# Reading a nanobody interface, one replacement at a time

The starting design is a 116-residue nanobody (VHH) that sets all three of its binding loops, the CDRs, against helices and loops of a DUF3813 domain-containing protein from Bacillaceae.

Target: MPYHKDKQQAYQAAEQGYHHAIEVSKQLNASNSEYGVYYSHFMTENEKARQQIENALETASEHQHSQLKNYLNELEQLQNQFPKP

Starting design: QLQLVESGGGLVQAGGSMRLSCAASGTSDILWMGWHRQAPGKQRELVAKILAGVPQYDDSVKGRFTISRDNTKNTVYLQMNSLKVEDTAVYYCAATTYSPIGTVYWGQGTQVTVSS

Modelled complex:
Amino acid sequence: MPYHKDKQQAYQAAEQGYHHAIEVSKQLNASNSEYGVYYSHFMTENEKARQQIENALETASEHQHSQLKNYLNELEQLQNQFPKP
Amino acid sequence: QLQLVESGGGLVQAGGSMRLSCAASGTSDILWMGWHRQAPGKQRELVAKILAGVPQYDDSVKGRFTISRDNTKNTVYLQMNSLKVEDTAVYYCAATTYSPIGTVYWGQGTQVTVSS
Repeated sequence: MPYHKDKQQAYQAAEQGYHHAIEVSKQLNASNSEYGVYYSHFMTENEKARQQIENALETASEHQHSQLKNYLNELEQLQNQFPKP
Repeated sequence: QLQLVESGGGLVQAGGSMRLSCAASGTSDILWMGWHRQAPGKQRELVAKILAGVPQYDDSVKGRFTISRDNTKNTVYLQMNSLKVEDTAVYYCAATTYSPIGTVYWGQGTQVTVSS
């Protein structure tokens, strides 16, 4: 973790966004008649997480940089699992 | 960590039916569950998977095989009807998790042999 408070806050926000996007995705069920609403919500939260991760990359250490890039890859893979409404 | 325990399998005559079961245990949340098969000398191939309540099938088994999942038991089933000799293979239960995404966990495999 960077020793600067703003850098630590950016990294924590990225981790929270990543985990939140995963939790939101667990509500997706394509057999649900409201699937399109849940899908749109997930896509919004996934994009917010991506932006938080990209913001954190601006100040990340080399160690944090690798983890943040892995989060981006995982969010993209997760997004691709679900059928579009 | 995710452990997959398969049951079912064995010998059946062509035109017959068989049901495979696979129970998942562990601490990981499961994204999808499914079945792959590997015939002698061939690559392991997807047979069926179920994701977000939606089944997907390989074209060679559509209309003959049915995948279902009991989320309360974390168990996936494969009902195989109208079996053909070409369905002969080792069938592997597979599952992946939400985090880390992309890690596939495998069962030990169960032999299905269809005799003419």

In CDR1, Asp29 forms a salt bridge with target Lys26, and Leu31 rests against target Gln81 and Phe82. CDR2 meets those last two residues and the target loop at Ala30 and Ser31. In CDR3, Tyr98 and Ile101 lie against the helices, while Ser99 hydrogen-bonds to target Tyr18. Numbering is sequential along each chain and follows no antibody scheme.

All structures and outcomes here are computed predictions, not assay results. Each round makes a replacement in the best binder so far, called the parent.

## Pro100Arg

Q: Pro100 in CDR3 only grazes target Glu74. What does Pro100Arg do to target engagement?

A: Predicted engagement is weaker, and no reliable pose emerges. Arginine could in principle pair with glutamate, but proline's hold on the loop's shape may matter more.

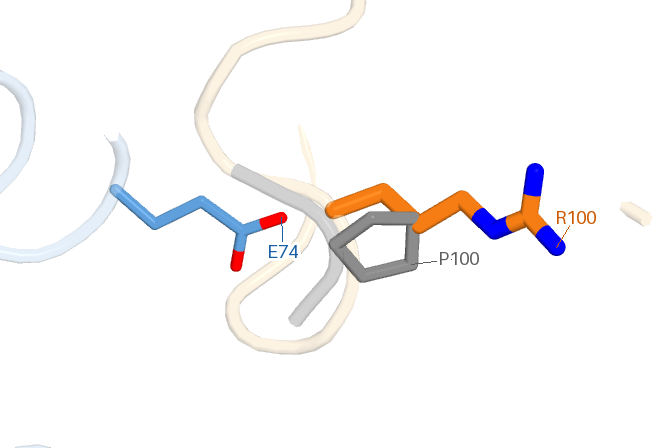
Pro100Arg beside target Glu74, with the old side chain gray, the new one orange and the target blue. The close-ups each come from a single predicted structure, whose polar contacts are dashed; the text follows the consensus of the predictions, so the two can differ.

## Val54Ile

Q: Val54 in CDR2 rests on target Ala30. True or false: with Val54Ile, the design binds less well than the parent?

A: False; it is predicted to bind about as well, and the parent stays. Isoleucine also reaches target Pro83, but binder Leu31 leaves target Phe82 and binder Gly53 loses its hydrogen bond to target Ser31. These changes may cancel.

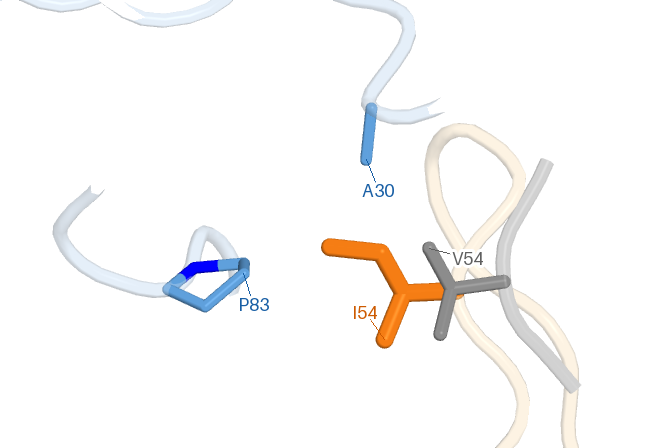
Val54Ile with target Ala30 and Pro83.

## Trp32Asn

Q: Trp32 in CDR1 makes only glancing contact with target Gln81. How does binding shift, if at all, with Trp32Asn?

A: Modelled binding shifts downward, and the binder's placement becomes uncertain. The large ring may support the binder's own loops.

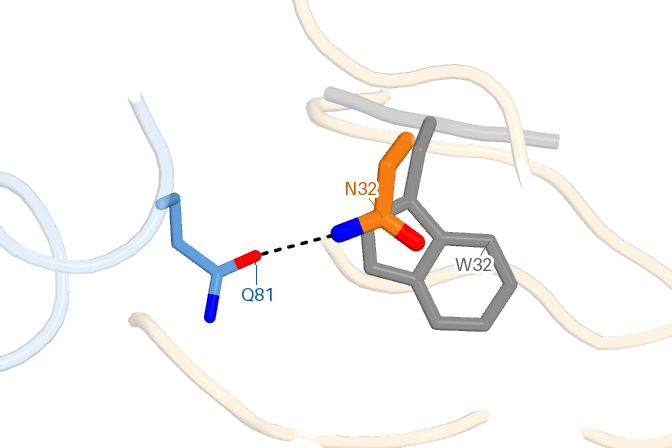
Trp32Asn near target Gln81.

## Tyr98Glu

Q: Tyr98 in CDR3 lies against target Ile22, Ser25, Lys26 and Leu78. What do you predict for Tyr98Glu?

A: Computed engagement is weaker, with no dependable pose. Any attraction to target Lys26 probably cannot make up for losing a broad aromatic surface.

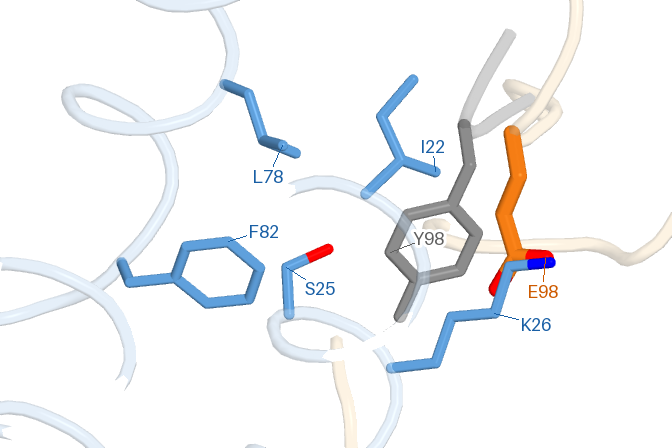
Tyr98Glu laid onto the parent's pose, with target Ile22, Ser25, Lys26 and Leu78.

## Gly102Ser

Q: Gly102 in CDR3 just brushes target Gln77. True or false: Gly102Ser weakens binding?

A: False; predicted binding is far better, and this design becomes the parent. Ser102 hydrogen-bonds to target Glu74 through both backbone and side chain, and the backbone of binder Ile101 joins in. Binder Leu51 gains contact with target Phe82, and binder Ser99 with target Ile22. The small hydroxyl seems to complete a cradle of hydrogen-bond donors around the carboxylate.

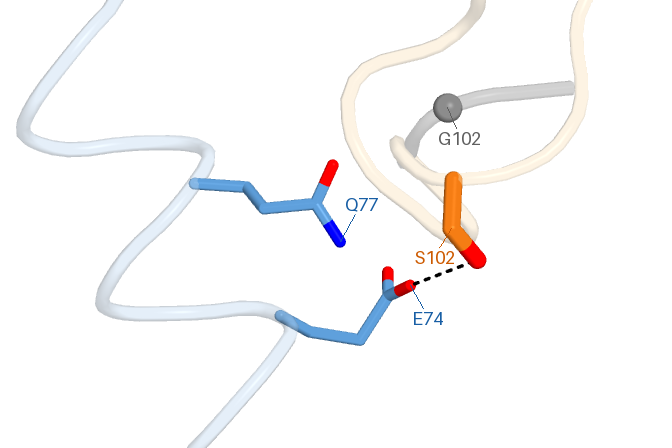
Gly102Ser with target Glu74 and Gln77.

## Ala52Met

Q: Ala52 in CDR2 shares a backbone hydrogen bond with target Ala30 and touches target Phe82. Can you tell how binding shifts, if at all, with Ala52Met?

A: It shifts upward in the prediction, so Met52 joins Ser102 in the parent. Methionine nestles against target Leu28, Ala30 and Phe82. Its longer, flexible, nonpolar side chain apparently outweighs losing both the backbone bond and binder Leu51's contact with target Phe82.

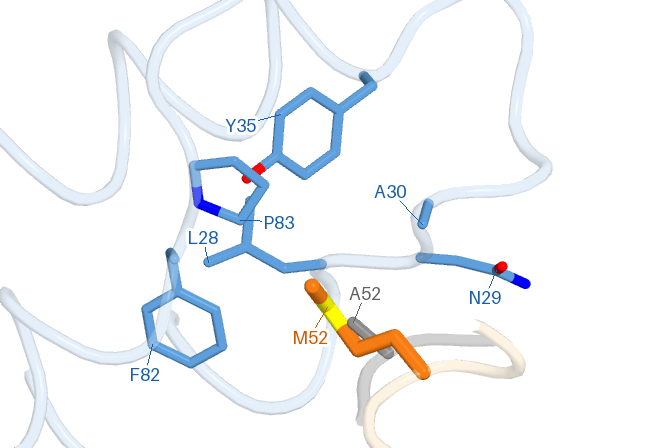
Ala52Met among target residues including Leu28, Ala30 and Phe82.

## Thr97Asp

Q: Thr97 in CDR3 has no lasting contact with the target. What consequence do you expect from Thr97Asp?

A: Predicted engagement is much weaker, and the pose is unresolved. Target contacts do not explain this; a new charge may disturb the loop itself.

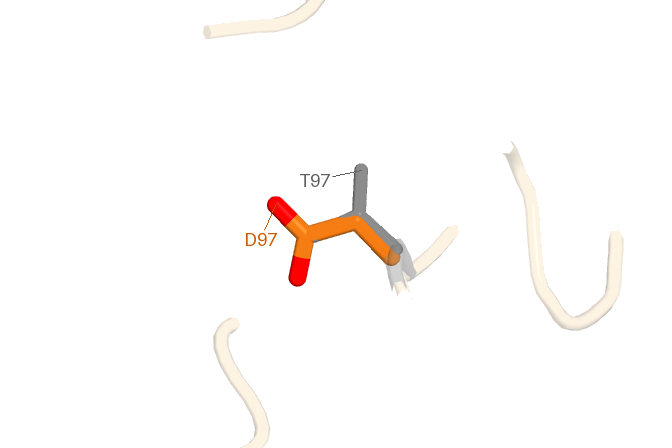
Thr97Asp laid onto the parent's pose, with no target residue close enough to draw.

## Pro100Leu

Q: Binder Pro100 still sits at the edge of target Glu74. True or false: Pro100Leu binds less well than the parent?

A: True; it is expected to bind far less well, and it cannot be placed reliably. An uncharged side chain fares badly too, which suggests that losing proline's ring is the problem.

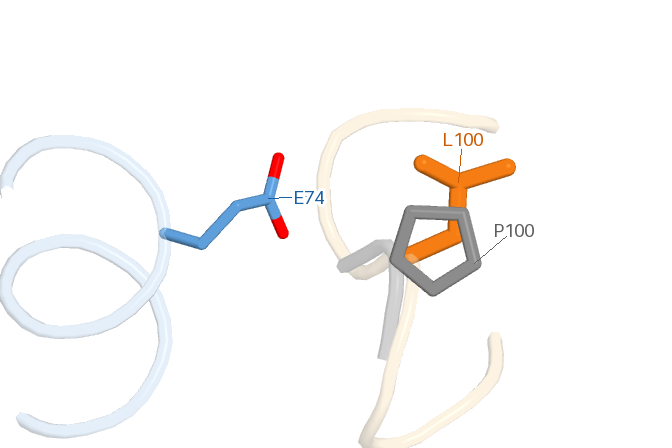
Pro100Leu beside target Glu74.

## Ser99Asp

Q: Ser99 in CDR3 hydrogen-bonds to target Tyr18 and touches target Ile22. Which way, if either, does Ser99Asp move binding?

A: Modelled binding moves sharply downward. Aspartate keeps the hydrogen bond and leans on target Tyr18, but leaves Ile22 and brings its negative charge close to target Glu74. Repulsion likely contributes.

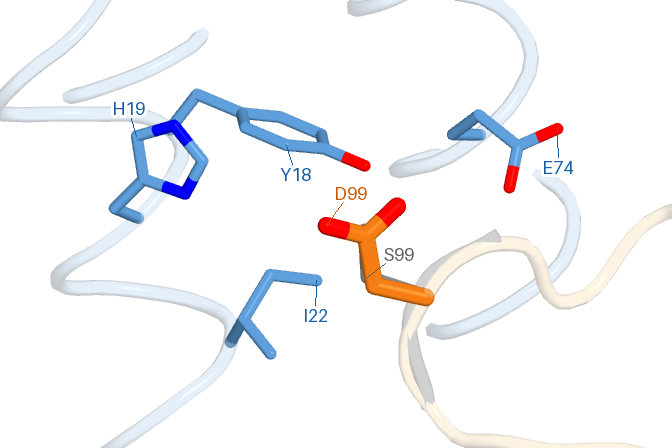
Ser99Asp with target Tyr18, His19, Ile22 and Glu74.

## Ser102Tyr

Q: Binder Ser102 holds target Glu74 through backbone and hydroxyl. What does Ser102Tyr mean for engagement?

A: Computed engagement is much weaker. Tyrosine spreads over target Asn73, Glu74 and Gln77 and hydrogen-bonds to the Asn73 backbone, but gives up this position's bonds to Glu74. Its hydroxyl probably sits too far out to do serine's job.

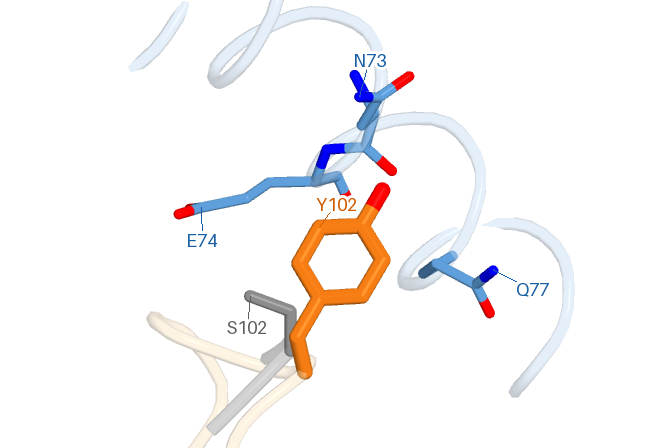
Ser102Tyr with target Asn73, Glu74 and Gln77.

## Ile101Tyr

Q: Ile101 in CDR3 lies along target Glu74, Gln77, Leu78 and Gln81, its backbone bonded to Glu74. True or false: Ile101Tyr falls short of the parent?

A: True, by a wide predicted margin. Tyrosine keeps the backbone bond and adds a hydrogen bond to target Gln81, but no longer packs against Glu74. The flat ring may fit this helix less well than compact, branched isoleucine.

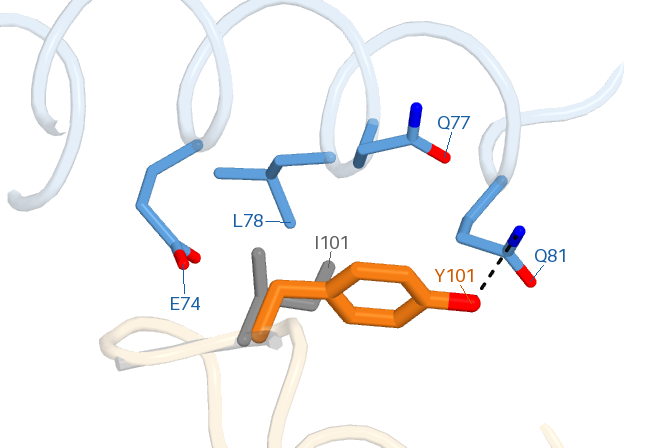
Ile101Tyr with target Glu74, Gln77, Leu78 and Gln81.

## Ile101His

Q: Binder Ile101 covers target Leu78 and its polar neighbours. How does binding respond, if at all, to Ile101His?

A: Predicted binding drops steeply, with no trustworthy pose. Like tyrosine, histidine is flat and more polar, supporting the idea that this site prefers an aliphatic side chain.

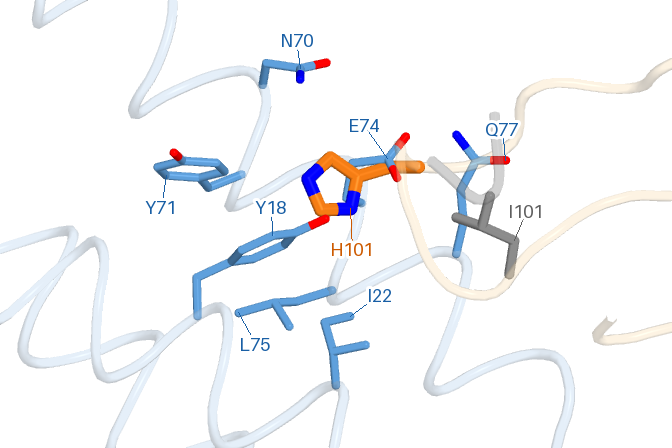
Ile101His laid onto the parent's pose, with target residues including Tyr18, Ile22, Glu74 and Gln77.

## Ser99Asn

Q: Binder Ser99 contacts target Tyr18 and Ile22. What do you predict for Ser99Asn?

A: Modelled engagement is weaker. Asparagine keeps both interactions and adds packing against target Tyr18, while binder Met52 gains target Tyr35. The contacts do not explain the decline, though both replacements here are larger than serine and may strain the loop.

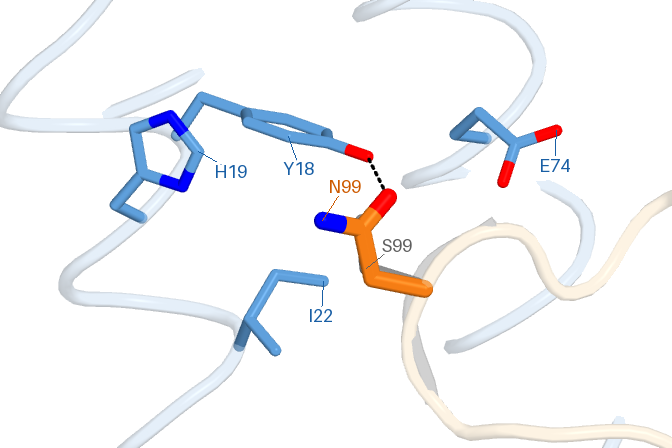
Ser99Asn with target Tyr18, His19, Ile22 and Glu74.

## Tyr98Phe

Q: In the current parent, Tyr98 rests on target Ser25 and Lys26. True or false: Tyr98Phe reduces binding?

A: True; it is predicted to bind less well. Phenylalanine keeps both contacts, although binder Met52 loses target Ala30. The hydroxyl may suit these polar surroundings, but no specific hydrogen bond accounts for its value.

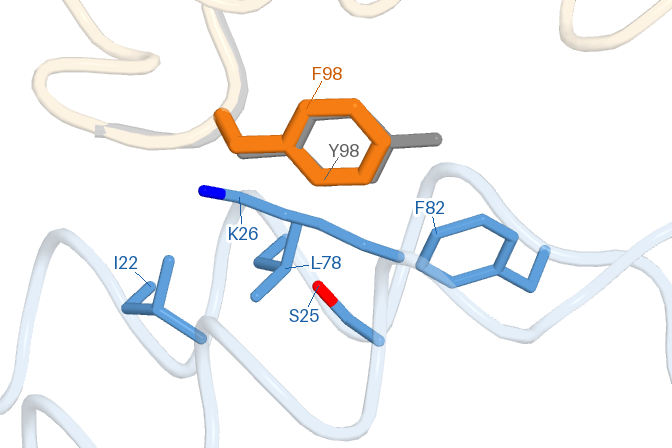
Tyr98Phe with target residues including Ser25 and Lys26.

## Tyr98Val

Q: Binder Tyr98 presents its ring to target Ser25 and Lys26. Does binding shift with Tyr98Val, and if so, how?

A: Computed binding shifts far downward, leaving the pose in doubt. Valine is probably too short to cover the same surface.

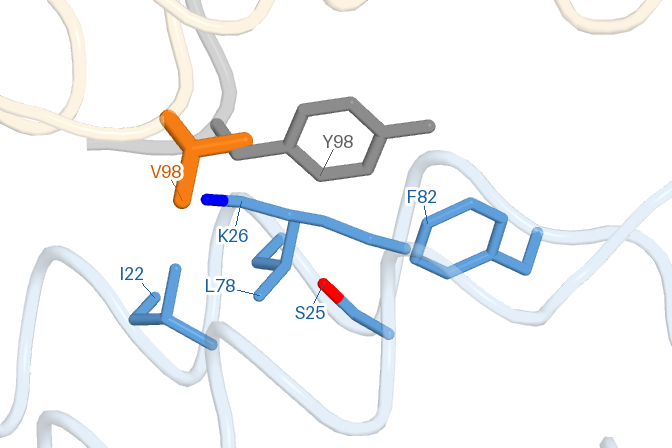
Tyr98Val laid onto the parent's pose, with target residues including Ser25 and Lys26.

## Tyr98Glu on the current parent

Q: Binder Tyr98 meets target Ser25 and Lys26. With Met52 and Ser102 now in the binder, what does Tyr98Glu do?

A: Predicted engagement is much weaker, again without a clear pose. The contacts gained elsewhere apparently cannot stand in for the ring.

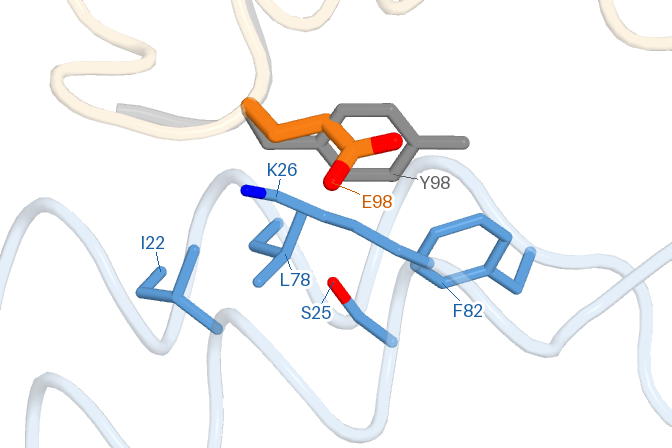
Tyr98Glu laid onto the parent's pose, with target residues including Ser25 and Lys26.

## Pro100Arg on the current parent

Q: Binder Pro100 lightly touches target Glu74, which now bonds to binder Ser102. True or false: Pro100Arg binds less well than this parent?

A: True; modelled binding is far weaker. Arginine still only skims Glu74. Binder Ser102 gains a hydrogen bond to target Asn73, but binder Asp29 loses its packing and salt bridge with target Lys26, and binder Ser99 its bond to target Tyr18. Such scattered losses suggest that proline helps position the wider interface.

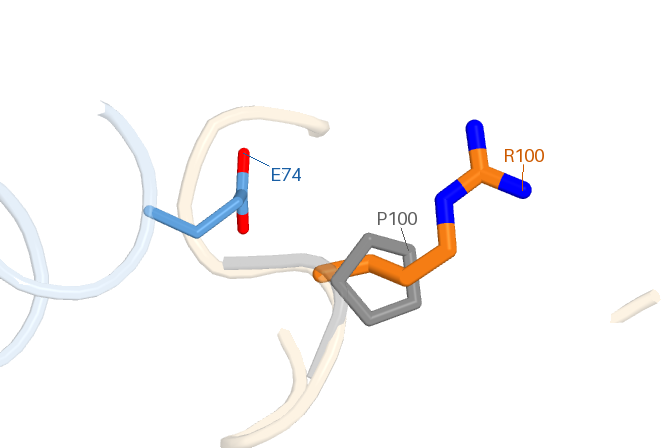
Pro100Arg beside target Glu74.

## Asp29Tyr

Q: Asp29 in CDR1 lies against target Lys26 and forms a salt bridge with it. How does binding shift, if at all, with Asp29Tyr?

A: It is predicted to shift downward. Tyrosine still touches the lysine, but the charge pairing is gone, which likely explains the loss.

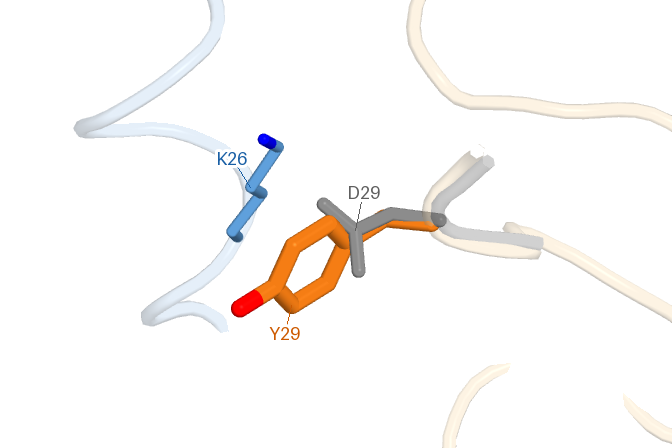
Asp29Tyr beside target Lys26.

## Gly102Ser with Ala52Met

The best design carries Gly102Ser and Ala52Met. It is predicted to bind far better than the start, with moderate confidence in the modelled interface.

Final design: QLQLVESGGGLVQAGGSMRLSCAASGTSDILWMGWHRQAPGKQRELVAKILMGVPQYDDSVKGRFTISRDNTKNTVYLQMNSLKVEDTAVYYCAATTYSPISTVYWGQGTQVTVSS

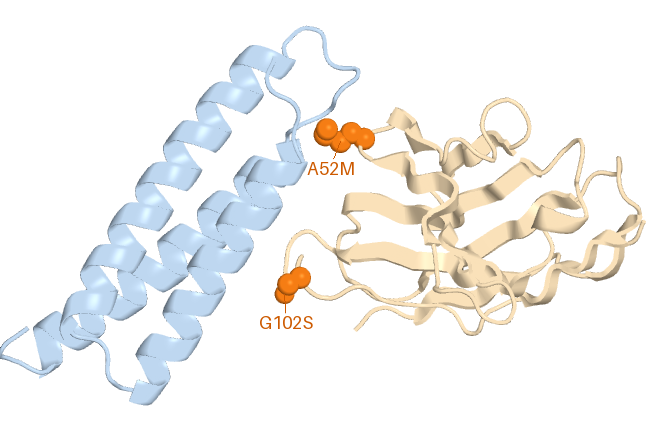
The whole final complex, with the target pale blue, the binder pale orange and the replaced side chains as orange spheres.

## What this target wants from a binder

The predictions favor a CDR3 that fits the helices closely. Small Ser102 and the backbone of Ile101 supply hydrogen bonds to target Glu74, while the branched, nonpolar side chain of Ile101 covers target Leu78. Binder position 99 does best with small, neutral serine facing target Tyr18, and position 98 with tyrosine, hydroxyl included, against target Ser25 and Lys26.

Outside CDR3, they favor a negative charge at binder position 29 for target Lys26, and a long nonpolar side chain at position 52 for target Leu28, Ala30 and Phe82.

They disfavor acids at binder positions 97 to 99 and the aromatic rings tried at 101 and 102, even when these bring new contacts. They also favor keeping binder Trp32, Thr97 and Pro100, which hardly meet the target but may hold the loops in shape.